Designing an antibody Fv against a YCII-related protein

A glutamate on one of the target's helices faces the place where the antibody's two chains meet. Around it lie small hydrophobic side chains, more acids and a few arginines. The target is a YCII-related domain-containing protein from Acetobacteraceae. All structures and outcomes here are computational predictions, not experimental measurements.

Target sequence: MPQYVVIAWDGTDAGAPARRLAARPAHLDNVAPMVEAGRLKIGGAIVDEAGGMIGSVCILDVASREELDHWLATDPYVTGKVWQKIEVHPMRIAVQARHG

Starting Fv, the first lead: VH: DVQLQESGPSLVKPSQTLSLTCSVTGDSIAGQFWSWIRKFPGNRLEYMGYVKSEELIFYNPSLKSRISITRDTSKNQYYLDLNSVTTEDTATYYCANLSKDYWGQGTLVTVSA VL: DIVLTQSPATLSVTPGNSVSLSCRASQSIFDNLHWYQQKSHESPRLLIKFASTLVSGIPSRFSGSGSGTDFTLSINSVETEDFGMYFCQQLLTRLRTFGGGTKLEIK

Predicted starting complex, target first:
């Protein structure tokens, strides 16, 4: 099963936090199937020193890069212009703490 | 071993609310997705929705105006309310955790005058 | 909604023979397809997840294949305990949808 890390950065303009807040409910809805299926292994916000959210990291299993690209093209954080720079890297999880 | 058990009335009159409880033993319901699925006469399965938390709930759009799925982690139970039922809501209702393949045994609910 | 079409509706087989059950999706779901078995008076049981992954504890005579829109559940050397209903289910979207089922019955 291919594994990928997605490292996504929000915009740096003054409106960026409001765009994330507005899109977050739809984003959580959009990732829920992958979370339930165990395919989104880790999802979280990247925070600045003050605790403000400035990006996201996702580690996930997908059948192919095509499926990942489909998700990225349709995710509310992409269509709502929350994420403005996205890095995708193939990876392999070597160590993982017990999920509890 | 985890067990799911549906409970509630087996007969409901049209226009009333169908209310079911799923009691879960052997695992905590916190942090997991808990679903309701129903099976109509003729073997058609319909996914009704899930609850994971008060902030993460999904309802089948065909039922959205009539359905509520809630939970009580202190009782380790989650619930289905389906308002304004008609005879077309007659089905066997299952509670389930699909990611773990946990299912209740199902409860037949008949909607009849 | 993503529609899943299962065929045939009924499949009669003599135990010991092999069969294949079809599930066709109305749009690509990649590998996001599960197969369930449901015997009379029982709850569904997951057989195959993500098109081809055999669930632990399910006999190896069951296998799944396909991706995109065309999926197949195969049972090599059907046993008498295998008779019952088989459903495919897509999990690409929050609105899970199921196929109409294939009844596997003794010939």
């Amino acid at each position: 099963m291919p594994q990928y890390v997605v490292i996504a950065w929000d915009g740096t303009d003054a409106g960026a936090p409001a765009r994330r807040l507005a899109a977050r409910p739809a984003h959580l809805d959009n990732v829920a199937p992958m979370v339930e299926a165990g395919r989104l292994k880790i999802g979280g916000a990247i925070v600045d020193e003050a605790g403000g959210m400035i990006g996201s990291v996702c580690i996930l299993d997908v059948a192919s890069r095509e499926e990942l690209d489909h998700w990225l093209a349709t995710d509310p954080y992409v269509t709502g212009k929350v994420w403005q720079k996205i890095e995708v890297h193939p990876m392999r999880i070597a160590v993982q703490a017990r999920h509890g | 071993d985890v067990q799911l058990q549906e409970s509630g009335p087996s007969l409901v009159k049209p226009s009333q609310t169908l209310s079911l409880t799923c009691s879960v033993t052997g695992d905590s319901i916190a942090g997991q997705f808990w679903s309701w699925i129903r099976k109509f006469p003729g073997n058609r399965l319909e996914y009704m929705g899930y609850v994971k938390s008060e902030e993460l709930i999904f309802y089948n759009p065909s039922l959205k105006s009539r359905i509520s799925i809630t939970r009580d982690t202190s009782k380790n139970q989650y619930y289905l309310d389906l308002n304004s039922v008609t005879t077309e809501d007659t089905a066997t209702y299952y509670c389930a955790n699909l990611s773990k393949d946990y299912w209740g045994q199902g409860t037949l609910v008949t909607v009849s005058a | 909604d993503i529609v899943l079409t299962q065929s045939p509706a009924t499949l009669s087989v003599t135990p010991g023979n092999s069969v294949s059950l079809s599930c066709r999706a109305s749009q690509s779901i990649f590998d996001n397809l599960h197969w369930y078995q449901q015997k009379s008076h029982e709850s569904p049981r997951l057989l195959i997840k993500f098109a081809s992954t055999l669930v632990s504890g399910i006999p190896s005579r069951f296998s799944g294949s396909g991706s995109g829109t065309d999926f197949t559940l195969s049972i090599n050397s059907v046993e008498t305990e295998d008779f019952g209903m088989y459903f495919c289910q897509q999990l690409l979207t929050r609105l899970r949808t199921f196929g109409g089922g294939t009844k596997l019955e003794i010939k």

Numbering runs sequentially along each chain, not by an antibody scheme. Binder residues are marked heavy-chain or light-chain, and each variant is built on the current lead and compared with it.

1. In CDR-L3, light-chain Leu92 grazes target Pro33 and Glu67, while light-chain Arg94 lies against target Pro33 and forms a salt bridge with Asp29. What follows from mutating leucine 92 to tryptophan and arginine 94 to tyrosine? Result: The variant ranks worse and is dropped. The model cannot place it with confidence. Added bulk or the lost charge pairing could be responsible, but the mutations cannot be judged separately.

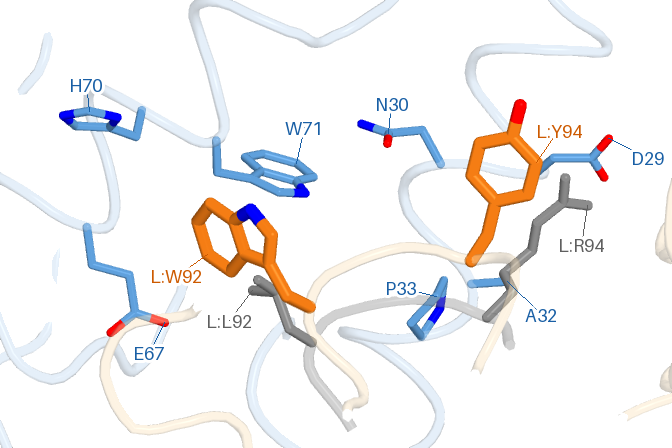
Light-chain arginine 94 to tyrosine and leucine 92 to tryptophan near target Asp29, Pro33 and Glu67, with old side chains gray, new ones orange and target residues blue. Each close-up shows one of several predicted models, with close polar atoms joined by dashes; some don't hold up in repeat predictions, and the text doesn't count them.

2. Heavy-chain Tyr50 in CDR-H2 brushes target Ala32, and light-chain Leu91 in CDR-L3 brushes target Pro33 and Ala37. What happens on changing tyrosine 50 to asparagine and leucine 91 to serine? Result: This is a better predicted binder and becomes the current lead. Heavy-chain Asn50 just reaches target Glu36, and light-chain Ser91 just reaches target Pro33. Such faint contacts do not explain the gain, and neither mutation can claim it alone.

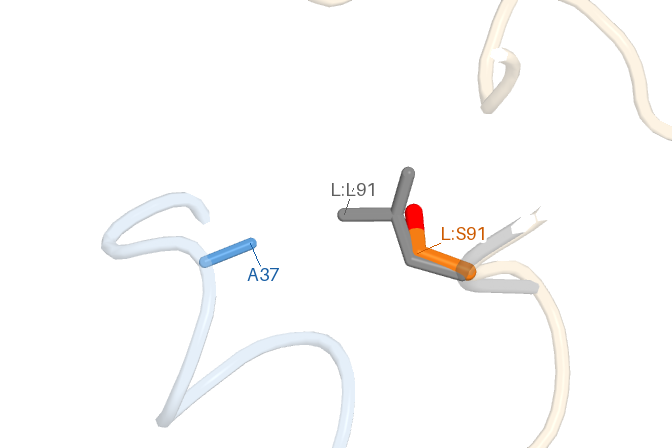
Light-chain leucine 91 to serine, beside target Ala37.

3. Light-chain Ser91 makes little contact, whereas light-chain Arg96, also in CDR-L3, has a salt bridge to target Glu36. How do serine 91 to arginine and arginine 96 to histidine fare together? Result: The modelled interaction gets far stronger, and both mutations are kept. Light-chain His96 hydrogen-bonds to target Glu36, and light-chain Arg91 only skims target Pro33. Heavy-chain Ser99 stops resting against the glutamate. A compact hydrogen-bond partner may fit here better than a long charged one, though this pair alone cannot show that.

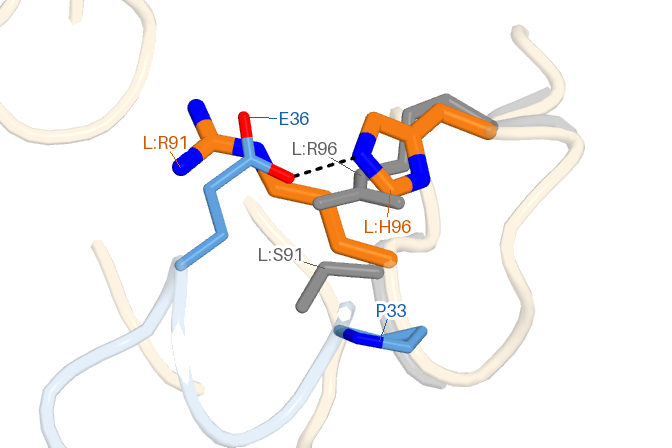
Light-chain arginine 96 to histidine and serine 91 to arginine, with target Pro33 and Glu36.

4. Heavy-chain Phe33 in CDR-H1 covers target Ala32, Val35 and Glu36. Light-chain Asp31 in CDR-L1 forms a salt bridge with target Arg39 and touches Ala63, but sits near the like-charged Glu67. What do phenylalanine 33 to valine and aspartate 31 to histidine do? Result: The variant ranks far worse, with no reliable placement, and is discarded. Losing the broad ring, the salt bridge or both probably outweighs any relief from repulsion.

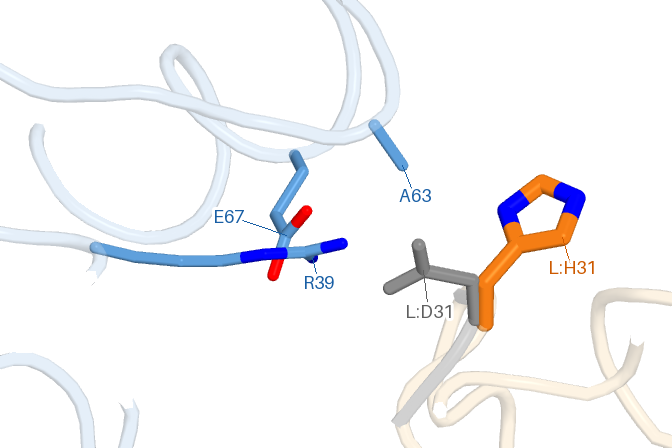
Light-chain aspartate 31 to histidine, laid onto the earlier design's pose, with target Arg39, Ala63 and Glu67.

5. Light-chain His96 hydrogen-bonds to target Glu36. What is the effect of histidine 96 to arginine, with light-chain Arg91 left in place? Result: By the model, the variant is far less likely to bind, so histidine stays. The salt bridge returns, but heavy-chain Ser99 in CDR-H3 trades a hydrogen bond to the backbone of target Glu36 for simple contact. This reversal isolates position 96 and suggests that histidine supplied much of the gain in variant 3, perhaps by leaving room for that backbone bond.

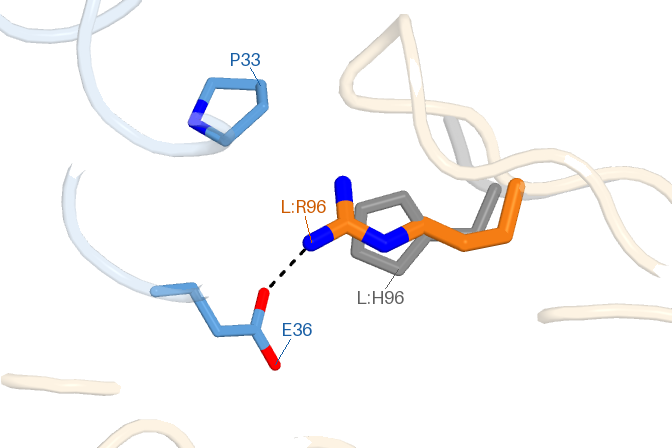
Light-chain histidine 96 to arginine, with target Pro33 and Glu36.

6. Heavy-chain Leu56 in CDR-H2 rests against target Leu28 and Ala32. Where does leucine 56 to methionine leave the design? Result: It ranks about the same, and the current lead keeps leucine. Methionine meets the same target residues, so a flexible hydrophobic chain of similar size seems to do the same job.

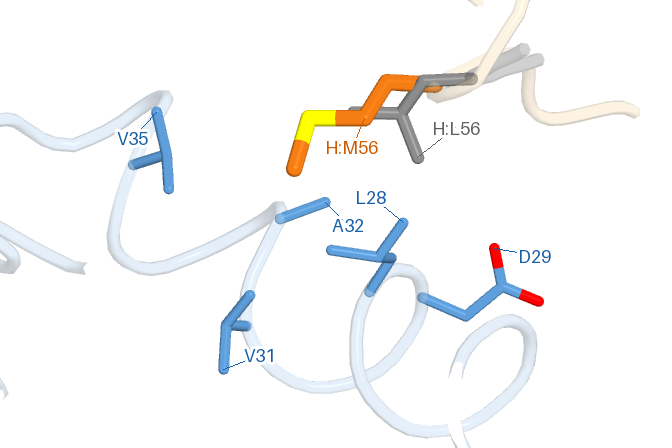
Heavy-chain leucine 56 to methionine, near target Leu28, Val31 and Ala32.

7. Light-chain Asp31 pairs with target Arg39 and touches Ala63, and its neighbour, light-chain Asn32, hydrogen-bonds to target Glu67. What comes of aspartate 31 to tyrosine with asparagine 32 to arginine? Result: A far poorer predicted binder emerges and is set aside. Its position on the target is uncertain. Arginine might in principle pair with the glutamate, but these larger side chains probably disrupt a close polar fit. How much each contributes is unknown.

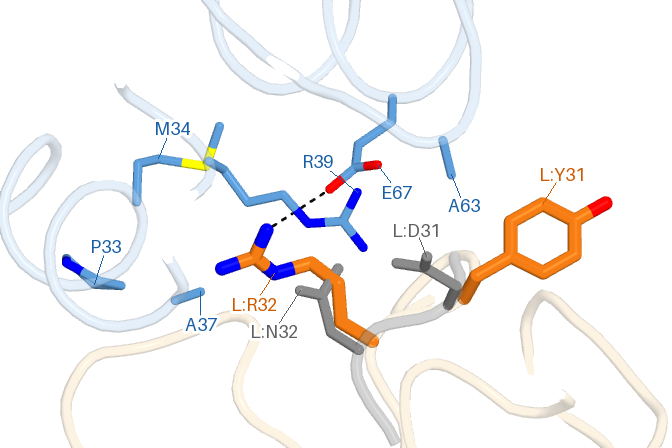
Light-chain asparagine 32 to arginine and aspartate 31 to tyrosine, with target Arg39, Ala63 and Glu67.

8. Heavy-chain Leu56 still lies against target Leu28 and Ala32. How does the isomeric swap of leucine 56 to isoleucine compare? Result: The modelled interaction gets weaker, so leucine remains. Isoleucine holds no consistent contact with the target, and heavy-chain Ser99 loses its backbone hydrogen bond. Since methionine is tolerated, the likely trouble is shape: isoleucine branches next to the backbone and may not reach the patch as well.

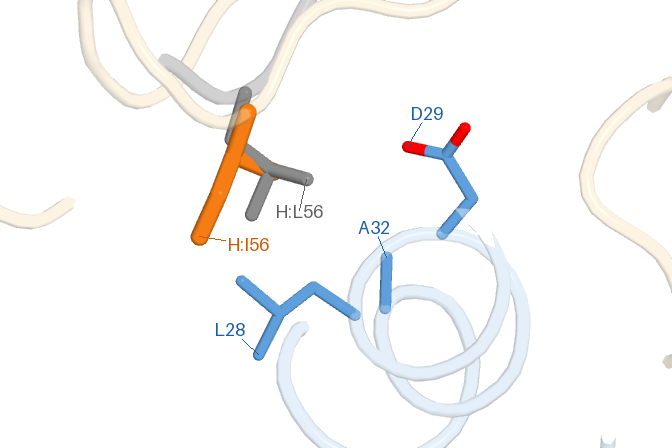
Heavy-chain leucine 56 to isoleucine, with target Leu28, Asp29 and Ala32.

9. Heavy-chain Ser99 hydrogen-bonds to the backbone of target Glu36, and light-chain Phe30 in CDR-L1 spans target Glu66, Glu67 and His70. What happens with serine 99 to lysine plus phenylalanine 30 to valine? Result: The pair ranks worse and is not kept. The lysine touches target Ala37 in place of the hydrogen bond, and the valine retains only target His70. Heavy-chain Phe33 loses target Ala32, and heavy-chain Leu56 loses both Leu28 and Ala32. The interface appears to loosen broadly, and either mutation could be the cause.

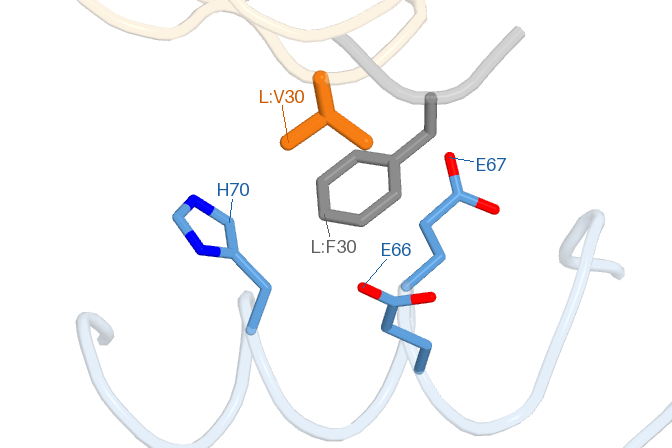
Light-chain phenylalanine 30 to valine, with target Glu66, Glu67 and His70.

10. Light-chain Arg91 makes only glancing contact with target Pro33. What does arginine 91 to tyrosine bring? Result: The model rates the variant less likely to bind, and arginine stays. The tyrosine hydrogen-bonds to target Glu36 and presses against it and Ala37, but heavy-chain Ser99 again swaps its backbone bond for plain contact. The new contacts may come at the expense of a better arrangement, and losing a positive charge near an acidic surface may also matter.

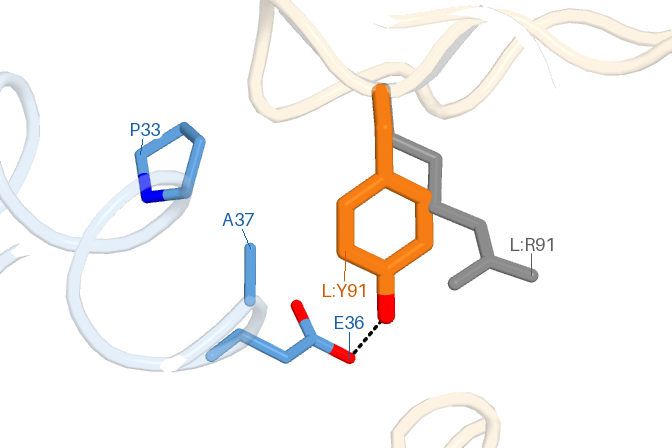
Light-chain arginine 91 to tyrosine, with target Pro33, Glu36 and Ala37.

11. Heavy-chain Leu98 in CDR-H3 is only just in touch with target Glu36. What follows from leucine 98 to aspartate? Result: This variant ranks far worse and is rejected. The aspartate puts negative charge close to the glutamate, heavy-chain Ser99 loses its backbone bond, and heavy-chain Leu56 leaves target Ala32. Repulsion is the likely cause, so even a marginal position can be costly when given a clashing charge.

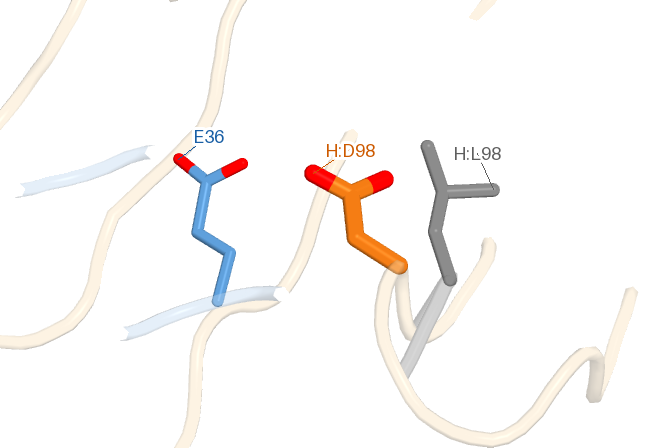
Heavy-chain leucine 98 to aspartate, beside target Glu36.

12. Light-chain Arg94 lies along target Asp29, Ala32 and Pro33, with a salt bridge to the aspartate. How does arginine 94 to asparagine fare? Result: The variant ranks better and takes over as the current lead. Asparagine hydrogen-bonds to both the side chain and backbone of target Asp29 and keeps contact with Pro33, although heavy-chain Leu56 loses target Ala32. A short amide probably fits this spot more precisely than a long, mobile arginine.

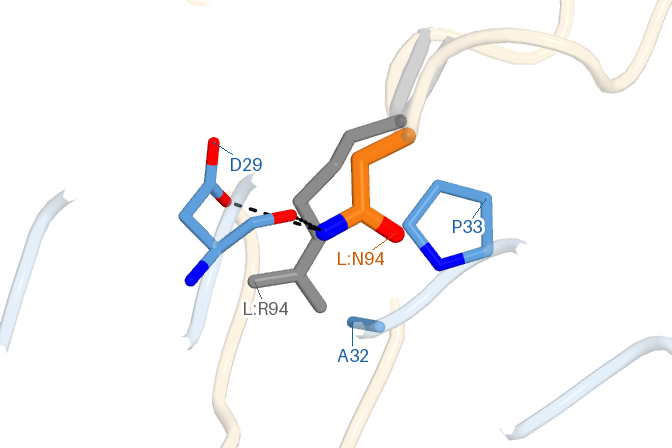
Light-chain arginine 94 to asparagine, with target Asp29, Ala32 and Pro33.

13. Heavy-chain Phe33 covers target Ala32, Val35 and Glu36, and heavy-chain Ser35, also in CDR-H1, grazes that glutamate. What is the effect of phenylalanine 33 to lysine with serine 35 to aspartate? Result: The predicted interaction is far weaker, and the current lead stands. No dependable pose emerges. The lysine removes an aromatic cover and the aspartate may repel target Glu36, but their effects cannot be separated.

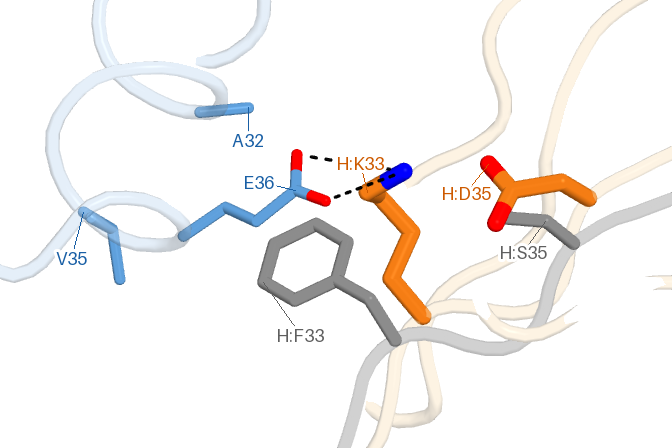
Heavy-chain phenylalanine 33 to lysine and serine 35 to aspartate, with target Ala32, Val35 and Glu36.

14. Light-chain Phe30 lies across target Glu66, Glu67 and His70. What does phenylalanine 30 to glutamate do? Result: It gives a far poorer predicted binder, which is dropped. The model finds no convincing placement, plausibly because the mutation both removes the ring and sets an acid beside the target's glutamates.

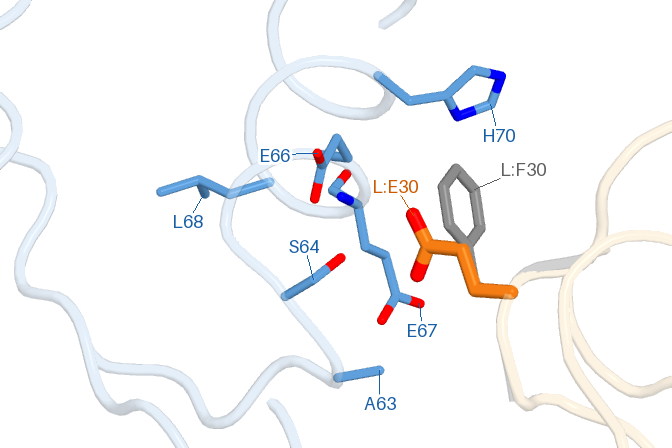
Light-chain phenylalanine 30 to glutamate, laid onto the earlier design's pose, with target Glu66, Glu67 and His70.

15. With light-chain Phe30 over the same target residues, what comes of phenylalanine 30 to threonine? Result: The variant ranks worse, so phenylalanine is retained. Threonine hardly reaches target Glu67. Light-chain Asn32 loses its hydrogen bond to that glutamate, light-chain Asp31 leaves target Ala63, and light-chain Asn94 leaves target Pro33. Together with the valine and glutamate variants, this suggests that the broad ring covers the helix and steadies neighbouring contacts.

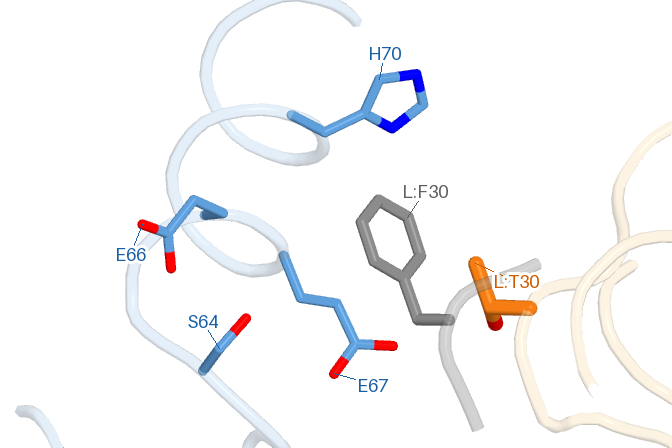
Light-chain phenylalanine 30 to threonine, with target Glu66, Glu67 and His70.

The best design overall is variant 12, which ranks far better than the start and has a confidently predicted interface. It carries heavy-chain Asn50 and light-chain Arg91, Asn94 and His96.

Final sequence: VH: DVQLQESGPSLVKPSQTLSLTCSVTGDSIAGQFWSWIRKFPGNRLEYMGNVKSEELIFYNPSLKSRISITRDTSKNQYYLDLNSVTTEDTATYYCANLSKDYWGQGTLVTVSA VL: DIVLTQSPATLSVTPGNSVSLSCRASQSIFDNLHWYQQKSHESPRLLIKFASTLVSGIPSRFSGSGSGTDFTLSINSVETEDFGMYFCQQRLTNLHTFGGGTKLEIK

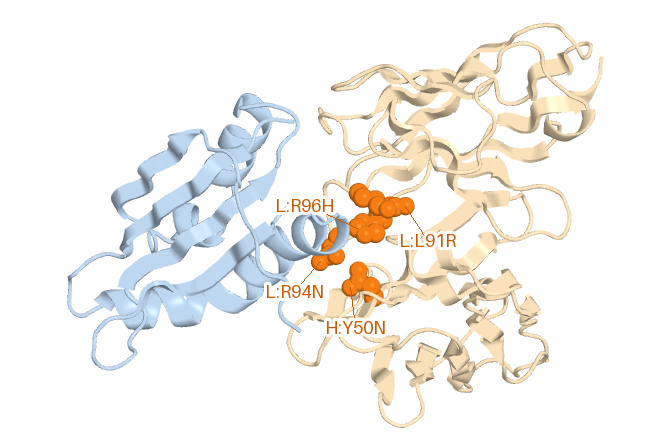
The whole final complex, with the target pale blue, the binder pale orange and side chains that differ from the start as orange spheres.

The predictions favor compact hydrogen-bond partners for the target's acids: light-chain His96 for Glu36, light-chain Asn94 for Asp29 and light-chain Asn32 for Glu67. Heavy-chain Ser99 adds a bond to the backbone of target Glu36, and its loss repeatedly accompanies poorer variants.

Around these, the model favors aromatic rings at light-chain 30, over target Glu66, Glu67 and His70, and at heavy-chain 33, over target Ala32, Val35 and Glu36, though the latter is only tested in paired mutations. Heavy-chain 56 takes leucine or methionine against target Leu28. Light-chain Asp31 pairs with target Arg39 and is likewise never tested alone. Light-chain Phe50, against target Ala37 and Arg39, and heavy-chain Glu55, paired with target Arg24, complete the interface but are never varied.

The predictions argue against new acids near target Glu36, Glu66 or Glu67, small side chains at light-chain 30, isoleucine at heavy-chain 56 and tyrosine at light-chain 91. They also disfavor arginine at light-chain 94 and 96, where shorter polar side chains rank better despite giving up a salt bridge.